The arginines of a RidA family protein: choosing side chains for a minibinder

Arginine gives this site its character: four of them stand among the leucines, alanines and other residues of a largely helical surface. The target is a RidA family protein from Ferrovibrio sp., and the binder is a minibinder of 92 residues. Every structure and every verdict on binding below is computed, a prediction resting on a modelled interface, and none has been measured.

Target sequence: MQRKLNPPEAMAPAGPYSQAIEVQAEARLLYISGQVGVDATGRTGIGILEQAQMAWTNIGRILRSTHMEPSDLVKVTIYYAQTVEINHAMRLALGTIRERFMEGARPTSTAMFVHRLMKPEWLIEIEAVAARK

Starting binder: SDDDDEFALSLDDLVKALALLAPEVLQNNVRYELNVAVKNDGRSPEEMVARILAALQEALGDAFGKVEVDLKITIDEQGRLRAKARMRRKPQ

The target's arginines are R43, R61, R64 and R100. Close by lie nonpolar residues such as L49, M90, L92, A93 and I97. The binder meets this surface with an N-terminal loop, its helix 1, and strands 1 and 3. Each step below is compared with the running best, which at first is the starting binder.

Binder residue L21, on helix 1, packs against target A89, M90 and A93. Would one anticipate the L21F variant to bind the target less well than the running best? Yes, far weaker binding is predicted, and the starting binder stays. The model no longer gives a placement firm enough to read F21's contacts. Phenylalanine is nonpolar too, so the likelier problem is its larger, rigid ring.

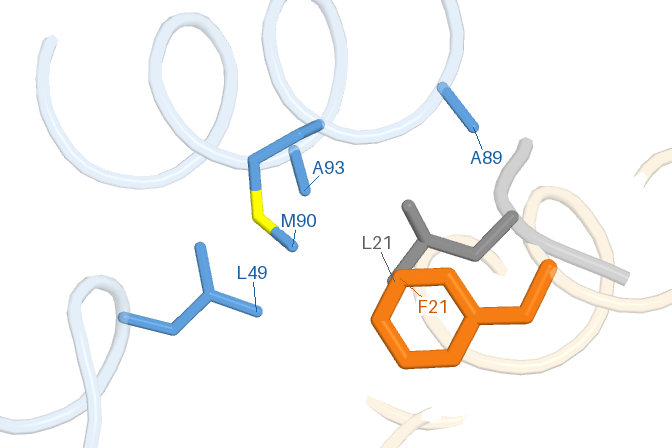
L21F close-up, with the old side chain in gray, the new one in orange and target residues L49, A89, M90 and A93 in blue. The close-ups each come from a single predicted structure, whose polar contacts are dashed; the description keeps to bonds found in a majority of the models.

Binder L20, on helix 1, packs on target L92, while L34, on strand 1, packs on target L49. Is L20I/L34A an upgrade over the running best for binding? No, it's a predicted downgrade, and it is set aside. Neither new residue can be placed reliably. Alanine offers less nonpolar surface than leucine, which may contribute, but the two substitutions are not separated.

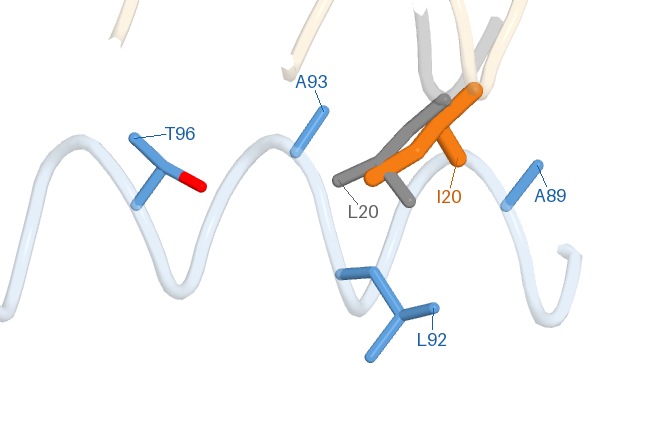
L20I close-up, with target residues A89, L92, A93 and T96.

Binder N35, on strand 1, rests against target E50. Does N35H strengthen how the binder holds onto the target? Yes, binding is predicted to be stronger, and N35H joins the running best. H35 still packs on E50, now reaches target I46 as well, and shares a backbone-to-backbone hydrogen bond with E50. The histidine ring is larger than asparagine's side chain, which probably helps it cover both residues.

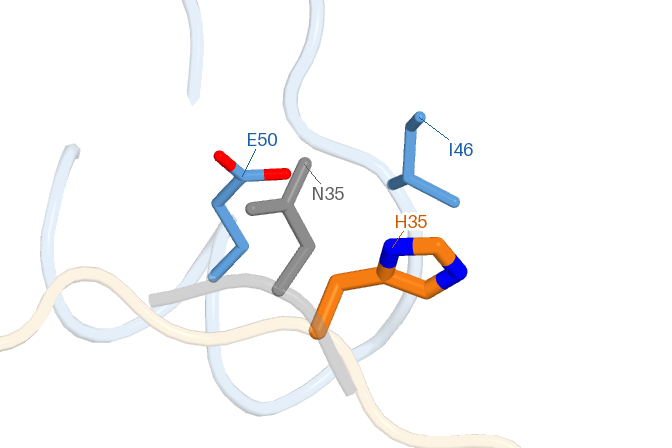
N35H close-up, with target residues I46 and E50.

The next step returns to L21, still against target A89, M90 and A93, and adds R80 on strand 3, which has no lasting target contact in this model. For the L21F/R80F variant, indicate the direction of any change in binding to the target. Downward: binding is predicted to deteriorate badly, so the running best is unchanged. Neither phenylalanine has a trustworthy position. L21F alone was already predicted to be very harmful, so the part played by R80F stays unknown.

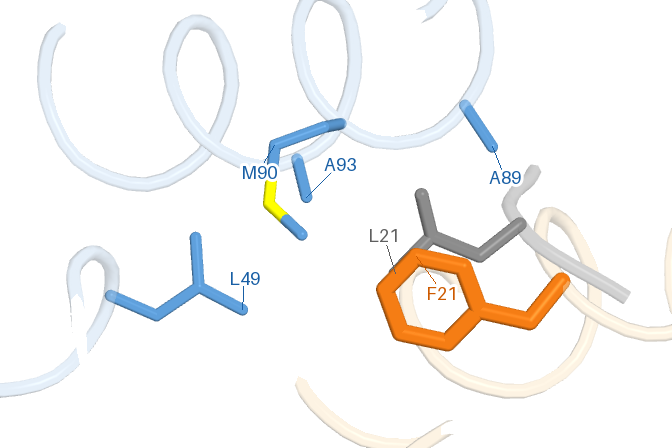
L21F close-up from the paired variant, with target residues L49, A89, M90 and A93.

Isoleucine has the same atoms as leucine, but branches closer to the backbone. Would one anticipate the L21I variant, altered where L21 packs on target A89, M90 and A93, to bind the target less well than the running best? Yes, much weaker binding is predicted, and L21 is kept. I21's contacts cannot be read with confidence. Since size and polarity are matched, the shape of the side chain is the likely culprit.

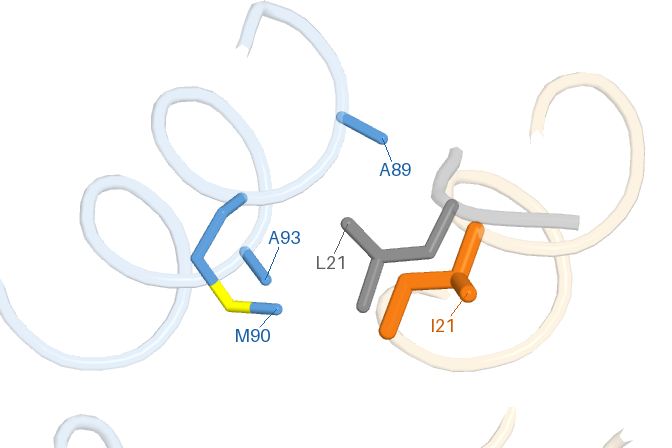
L21I close-up, with target residues A89, M90 and A93.

Binder V30, in a loop, only grazes target N87; K39, in another loop, sits near target R100, positive beside positive. Is V30E/K39H an upgrade over the running best for binding? No, it's a large predicted downgrade, and it is dropped. E30 still only grazes N87, and H39 makes no lasting contact. Elsewhere F7 gains Q53, I97 and R100, while D4 loses its salt bridge with R61 and E6 loses both its salt bridge with R64 and its backbone hydrogen bond to R100. These mixed changes do not clearly explain the size of the drop.

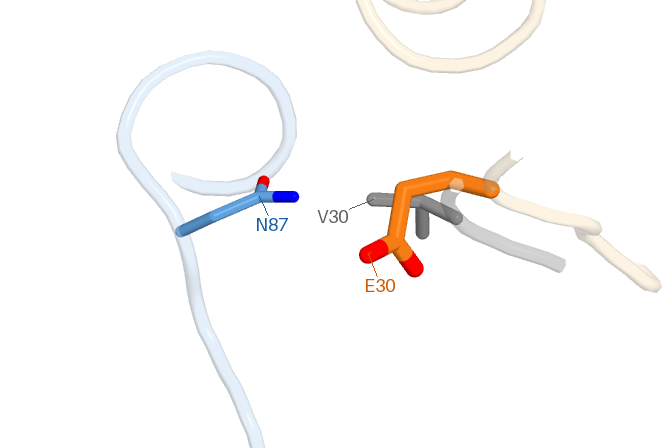
V30E close-up, with target residue N87.

Binder A37, on strand 1, makes a backbone hydrogen bond to target Q53. Does A37F strengthen how the binder holds onto the target? No, predicted binding stays roughly where it was, and A37 is retained. The hydrogen bond survives, and F37 packs on target E50, Q53 and M54. However, L9 loses R100, L21 loses A93 and E24 loses A89, so the gains may simply be offset.

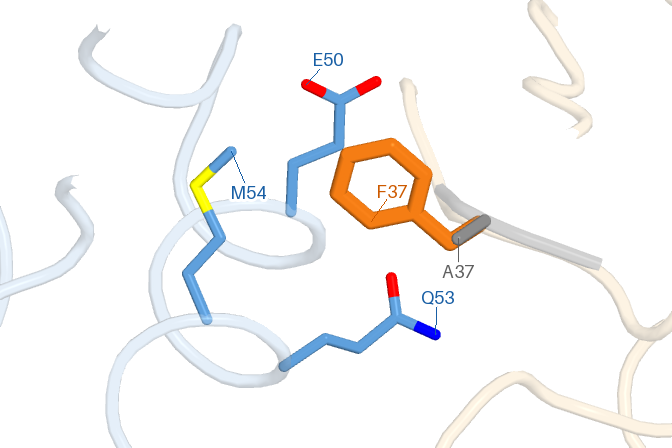
A37F close-up, with target residues E50, Q53 and M54.

Now L21, against target A89, M90 and A93, changes together with H35, which packs on I46 and E50 and shares the backbone hydrogen bond with E50. For the L21F/H35Y variant, indicate the direction of any change in binding to the target. Downward, and steeply, by prediction; the running best stands. Neither new side chain settles into a dependable pose. L21F may account for this by itself, so H35Y cannot be judged.

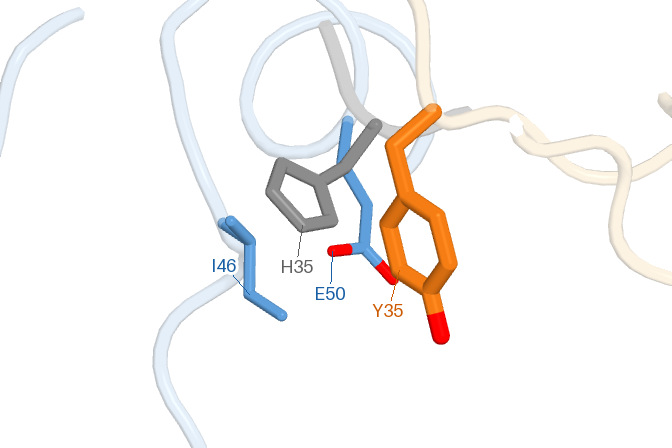
H35Y close-up, with target residues I46 and E50.

In the N-terminal loop, binder D4 forms a salt bridge with target R61; E6 forms one with R64 and a backbone hydrogen bond to R100. Would one anticipate the D4Y/E6S variant to bind the target less well than the running best? Yes, far weaker binding is predicted, and both acids remain. The new contacts are too uncertain to read. Removing two negative charges beside arginines is a plausible cause, though the step does not show how much each matters.

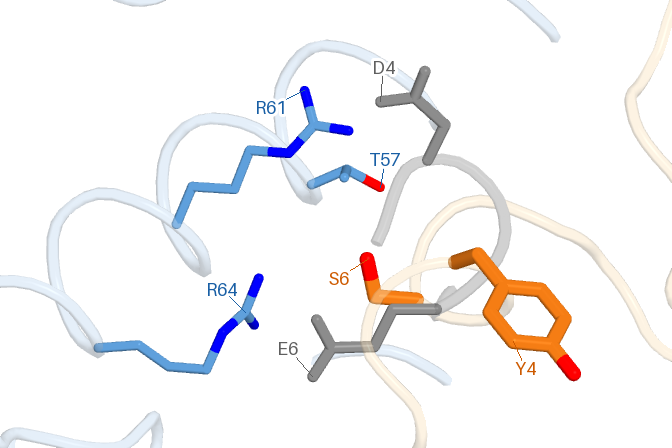
D4Y and E6S close-up, with target residues T57, R61 and R64.

Binder A8, in the same loop, makes a backbone hydrogen bond to target R100. Is A8V an upgrade over the running best for binding? No, it's a predicted downgrade, and A8 stays. V8 has no lasting target contact, and the binder adopts a different pose. Valine's extra bulk may be hard to accommodate here.

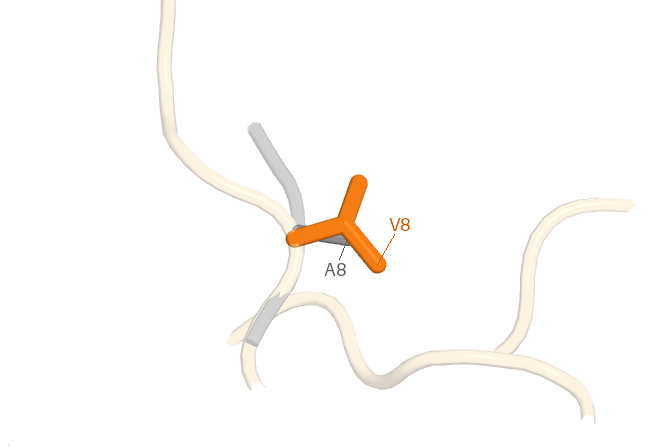
A8V close-up, with the old binder laid onto the new pose and no target residue close enough to be drawn.

Binder A17, on helix 1, packs on target A93. Does A17I strengthen how the binder holds onto the target? Yes, binding is predicted to be far stronger, and A17I joins N35H in the running best. I17 packs on A93, T96 and I97. E6 also gains T57, and F7 gains Q53 and I97, although D4 and E6 lose their salt bridges with R61 and R64, and E6 its backbone hydrogen bond to R100. The larger nonpolar side chain probably pays by covering more nonpolar surface.

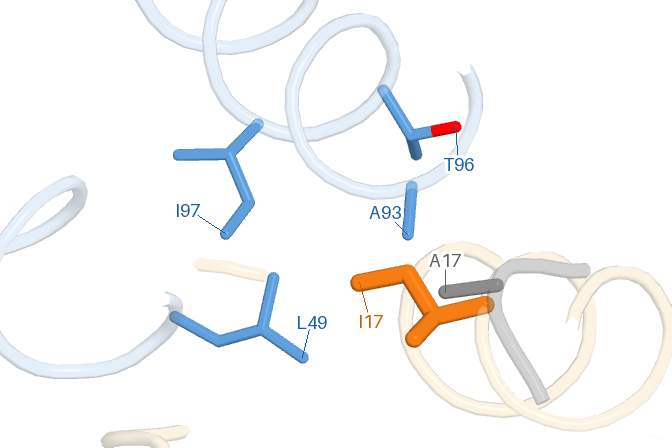
A17I close-up, with target residues L49, A93, T96 and I97.

Two charged helix 1 residues come next: K16, which just brushes target T96, and E24, which packs on target N87. For the K16S/E24R variant, indicate the direction of any change in binding to the target. Downward: a large loss is predicted, and neither substitution is kept. S16 has no lasting contact, and R24 packs on A89 instead of N87. D13 gains T96, K39 again sits near R100, and L9 loses Q53. These contacts do not account for so large a fall.

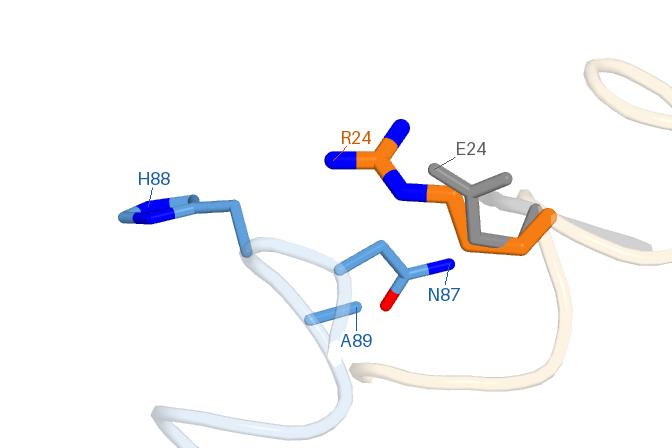
E24R close-up, with target residues N87, H88 and A89.

Binder L9, in the N-terminal loop, packs on target Q53, I97 and R100, while K16 brushes T96. Would one anticipate the L9Q/K16L variant to bind the target less well than the running best? Yes, much weaker binding is predicted, and the pair is rejected. Q9 makes only marginal contact with Q53, T96, I97 and R100, and L16 still just brushes T96. The pose shifts, costing E6 its contact with T57 and F7 those with Q53 and I97. Polar glutamine suits nonpolar I97 less well than leucine, a possible reason, but K16L changed too.

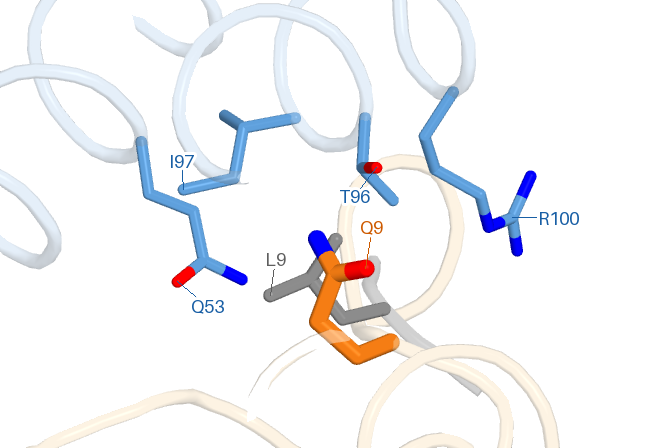
L9Q close-up, with target residues Q53, T96, I97 and R100.

Binder E6 now packs on target T57 and forms a salt bridge with R61. Is E6L an upgrade over the running best for binding? No, it's a sideways move by prediction, and E6 stays. L6 has no lasting contact. F7 gains G60 but loses Q53, I97 and R100; D13 gains T96, and K39 nears R100. Apparently E6's charge is not indispensable by itself in this version of the binder.

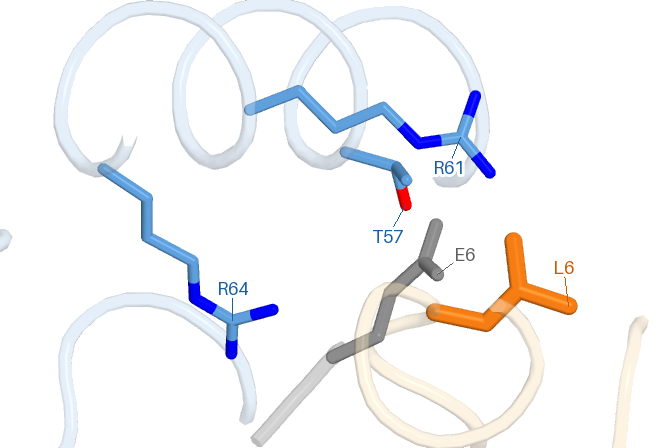
E6L close-up, with target residues T57, R61 and R64.

Binder A37 still offers target Q53 its backbone hydrogen bond. Does A37M strengthen how the binder holds onto the target? No, binding is predicted to stay about level, and A37 is kept. M37 retains the hydrogen bond and packs on Q53, while E6 gains packing on R61. The added nonpolar contact seems to bring little net benefit.

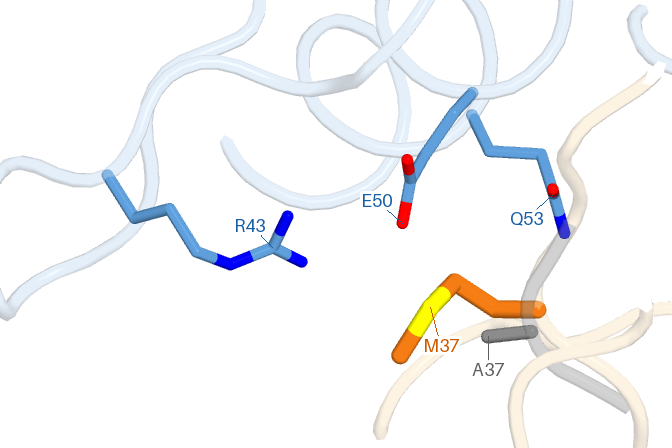
A37M close-up, with target residues R43, E50 and Q53.

A37, with that same bond to target Q53, is now changed alongside A50, a helix 2 residue with no lasting target contact. For the A37F/A50E variant, indicate the direction of any change in binding to the target. Upward: binding is predicted to improve, and both substitutions enter the running best. F37 keeps the hydrogen bond and packs on E50, Q53 and M54; the binder's own E50 still has no lasting target contact. E6 gains a salt bridge with R64, F7 gains G60 and D13 gains T96, while E6 loses T57 and F7 loses Q53 and I97. A37F alone was neutral in an earlier background, so credit cannot be assigned to either substitution.

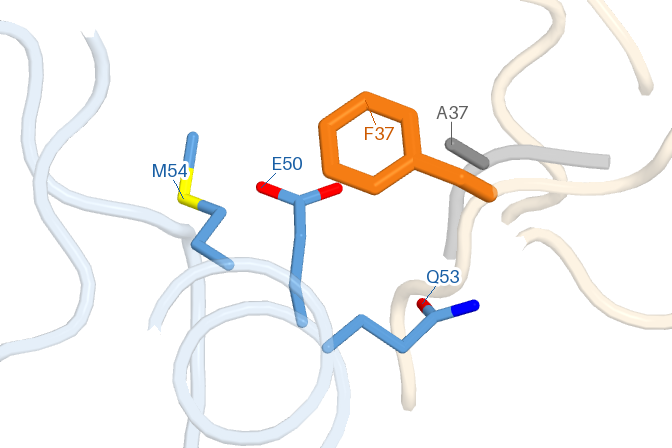
A37F close-up from the paired variant, with target residues E50, Q53 and M54.

The overall best is this last variant, carrying A17I, N35H, A37F and A50E. Its binding is predicted to be far stronger than the starting binder's.

Final binder: SDDDDEFALSLDDLVKILALLAPEVLQNNVRYELHVFVKNDGRSPEEMVERILAALQEALGDAFGKVEVDLKITIDEQGRLRAKARMRRKPQ

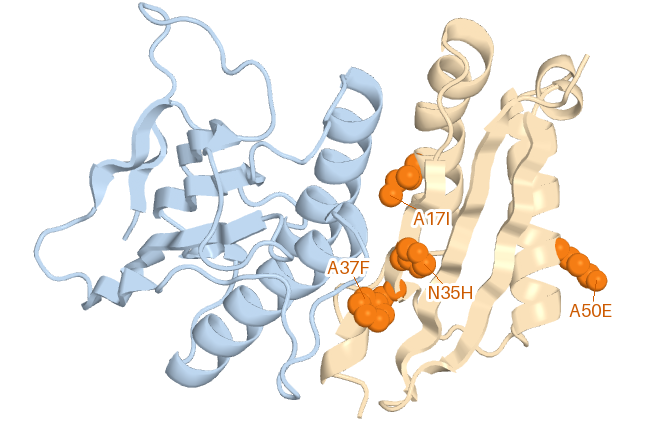
The whole final complex, with the target in pale blue, the binder in pale orange and the side chains that differ from the start as orange spheres.

What does this target want from a binder? On helix 1, the predictions favor leucine at position 21, facing target A89 and M90; both isoleucine and phenylalanine are predicted to be very costly. They also favor a larger nonpolar residue at 17, where isoleucine covers A93 and T96. On strand 1, they favor histidine over asparagine at 35, beside I46 and E50. At 37, phenylalanine or methionine alone changes little, and phenylalanine's benefit appears only together with A50E.

In the N-terminal loop, the predictions favor keeping A8 small and retaining some negative charge near R61 and R64: losing D4 and E6 together is very costly, though E6L alone is neutral. Leucines at 9, 20 and 34 look worth keeping, but each was changed only alongside another residue. The same doubt covers K16, E24, V30, K39 and R80. Positive charge near an arginine looks unfavorable on paper, yet no step shows that removing it helps.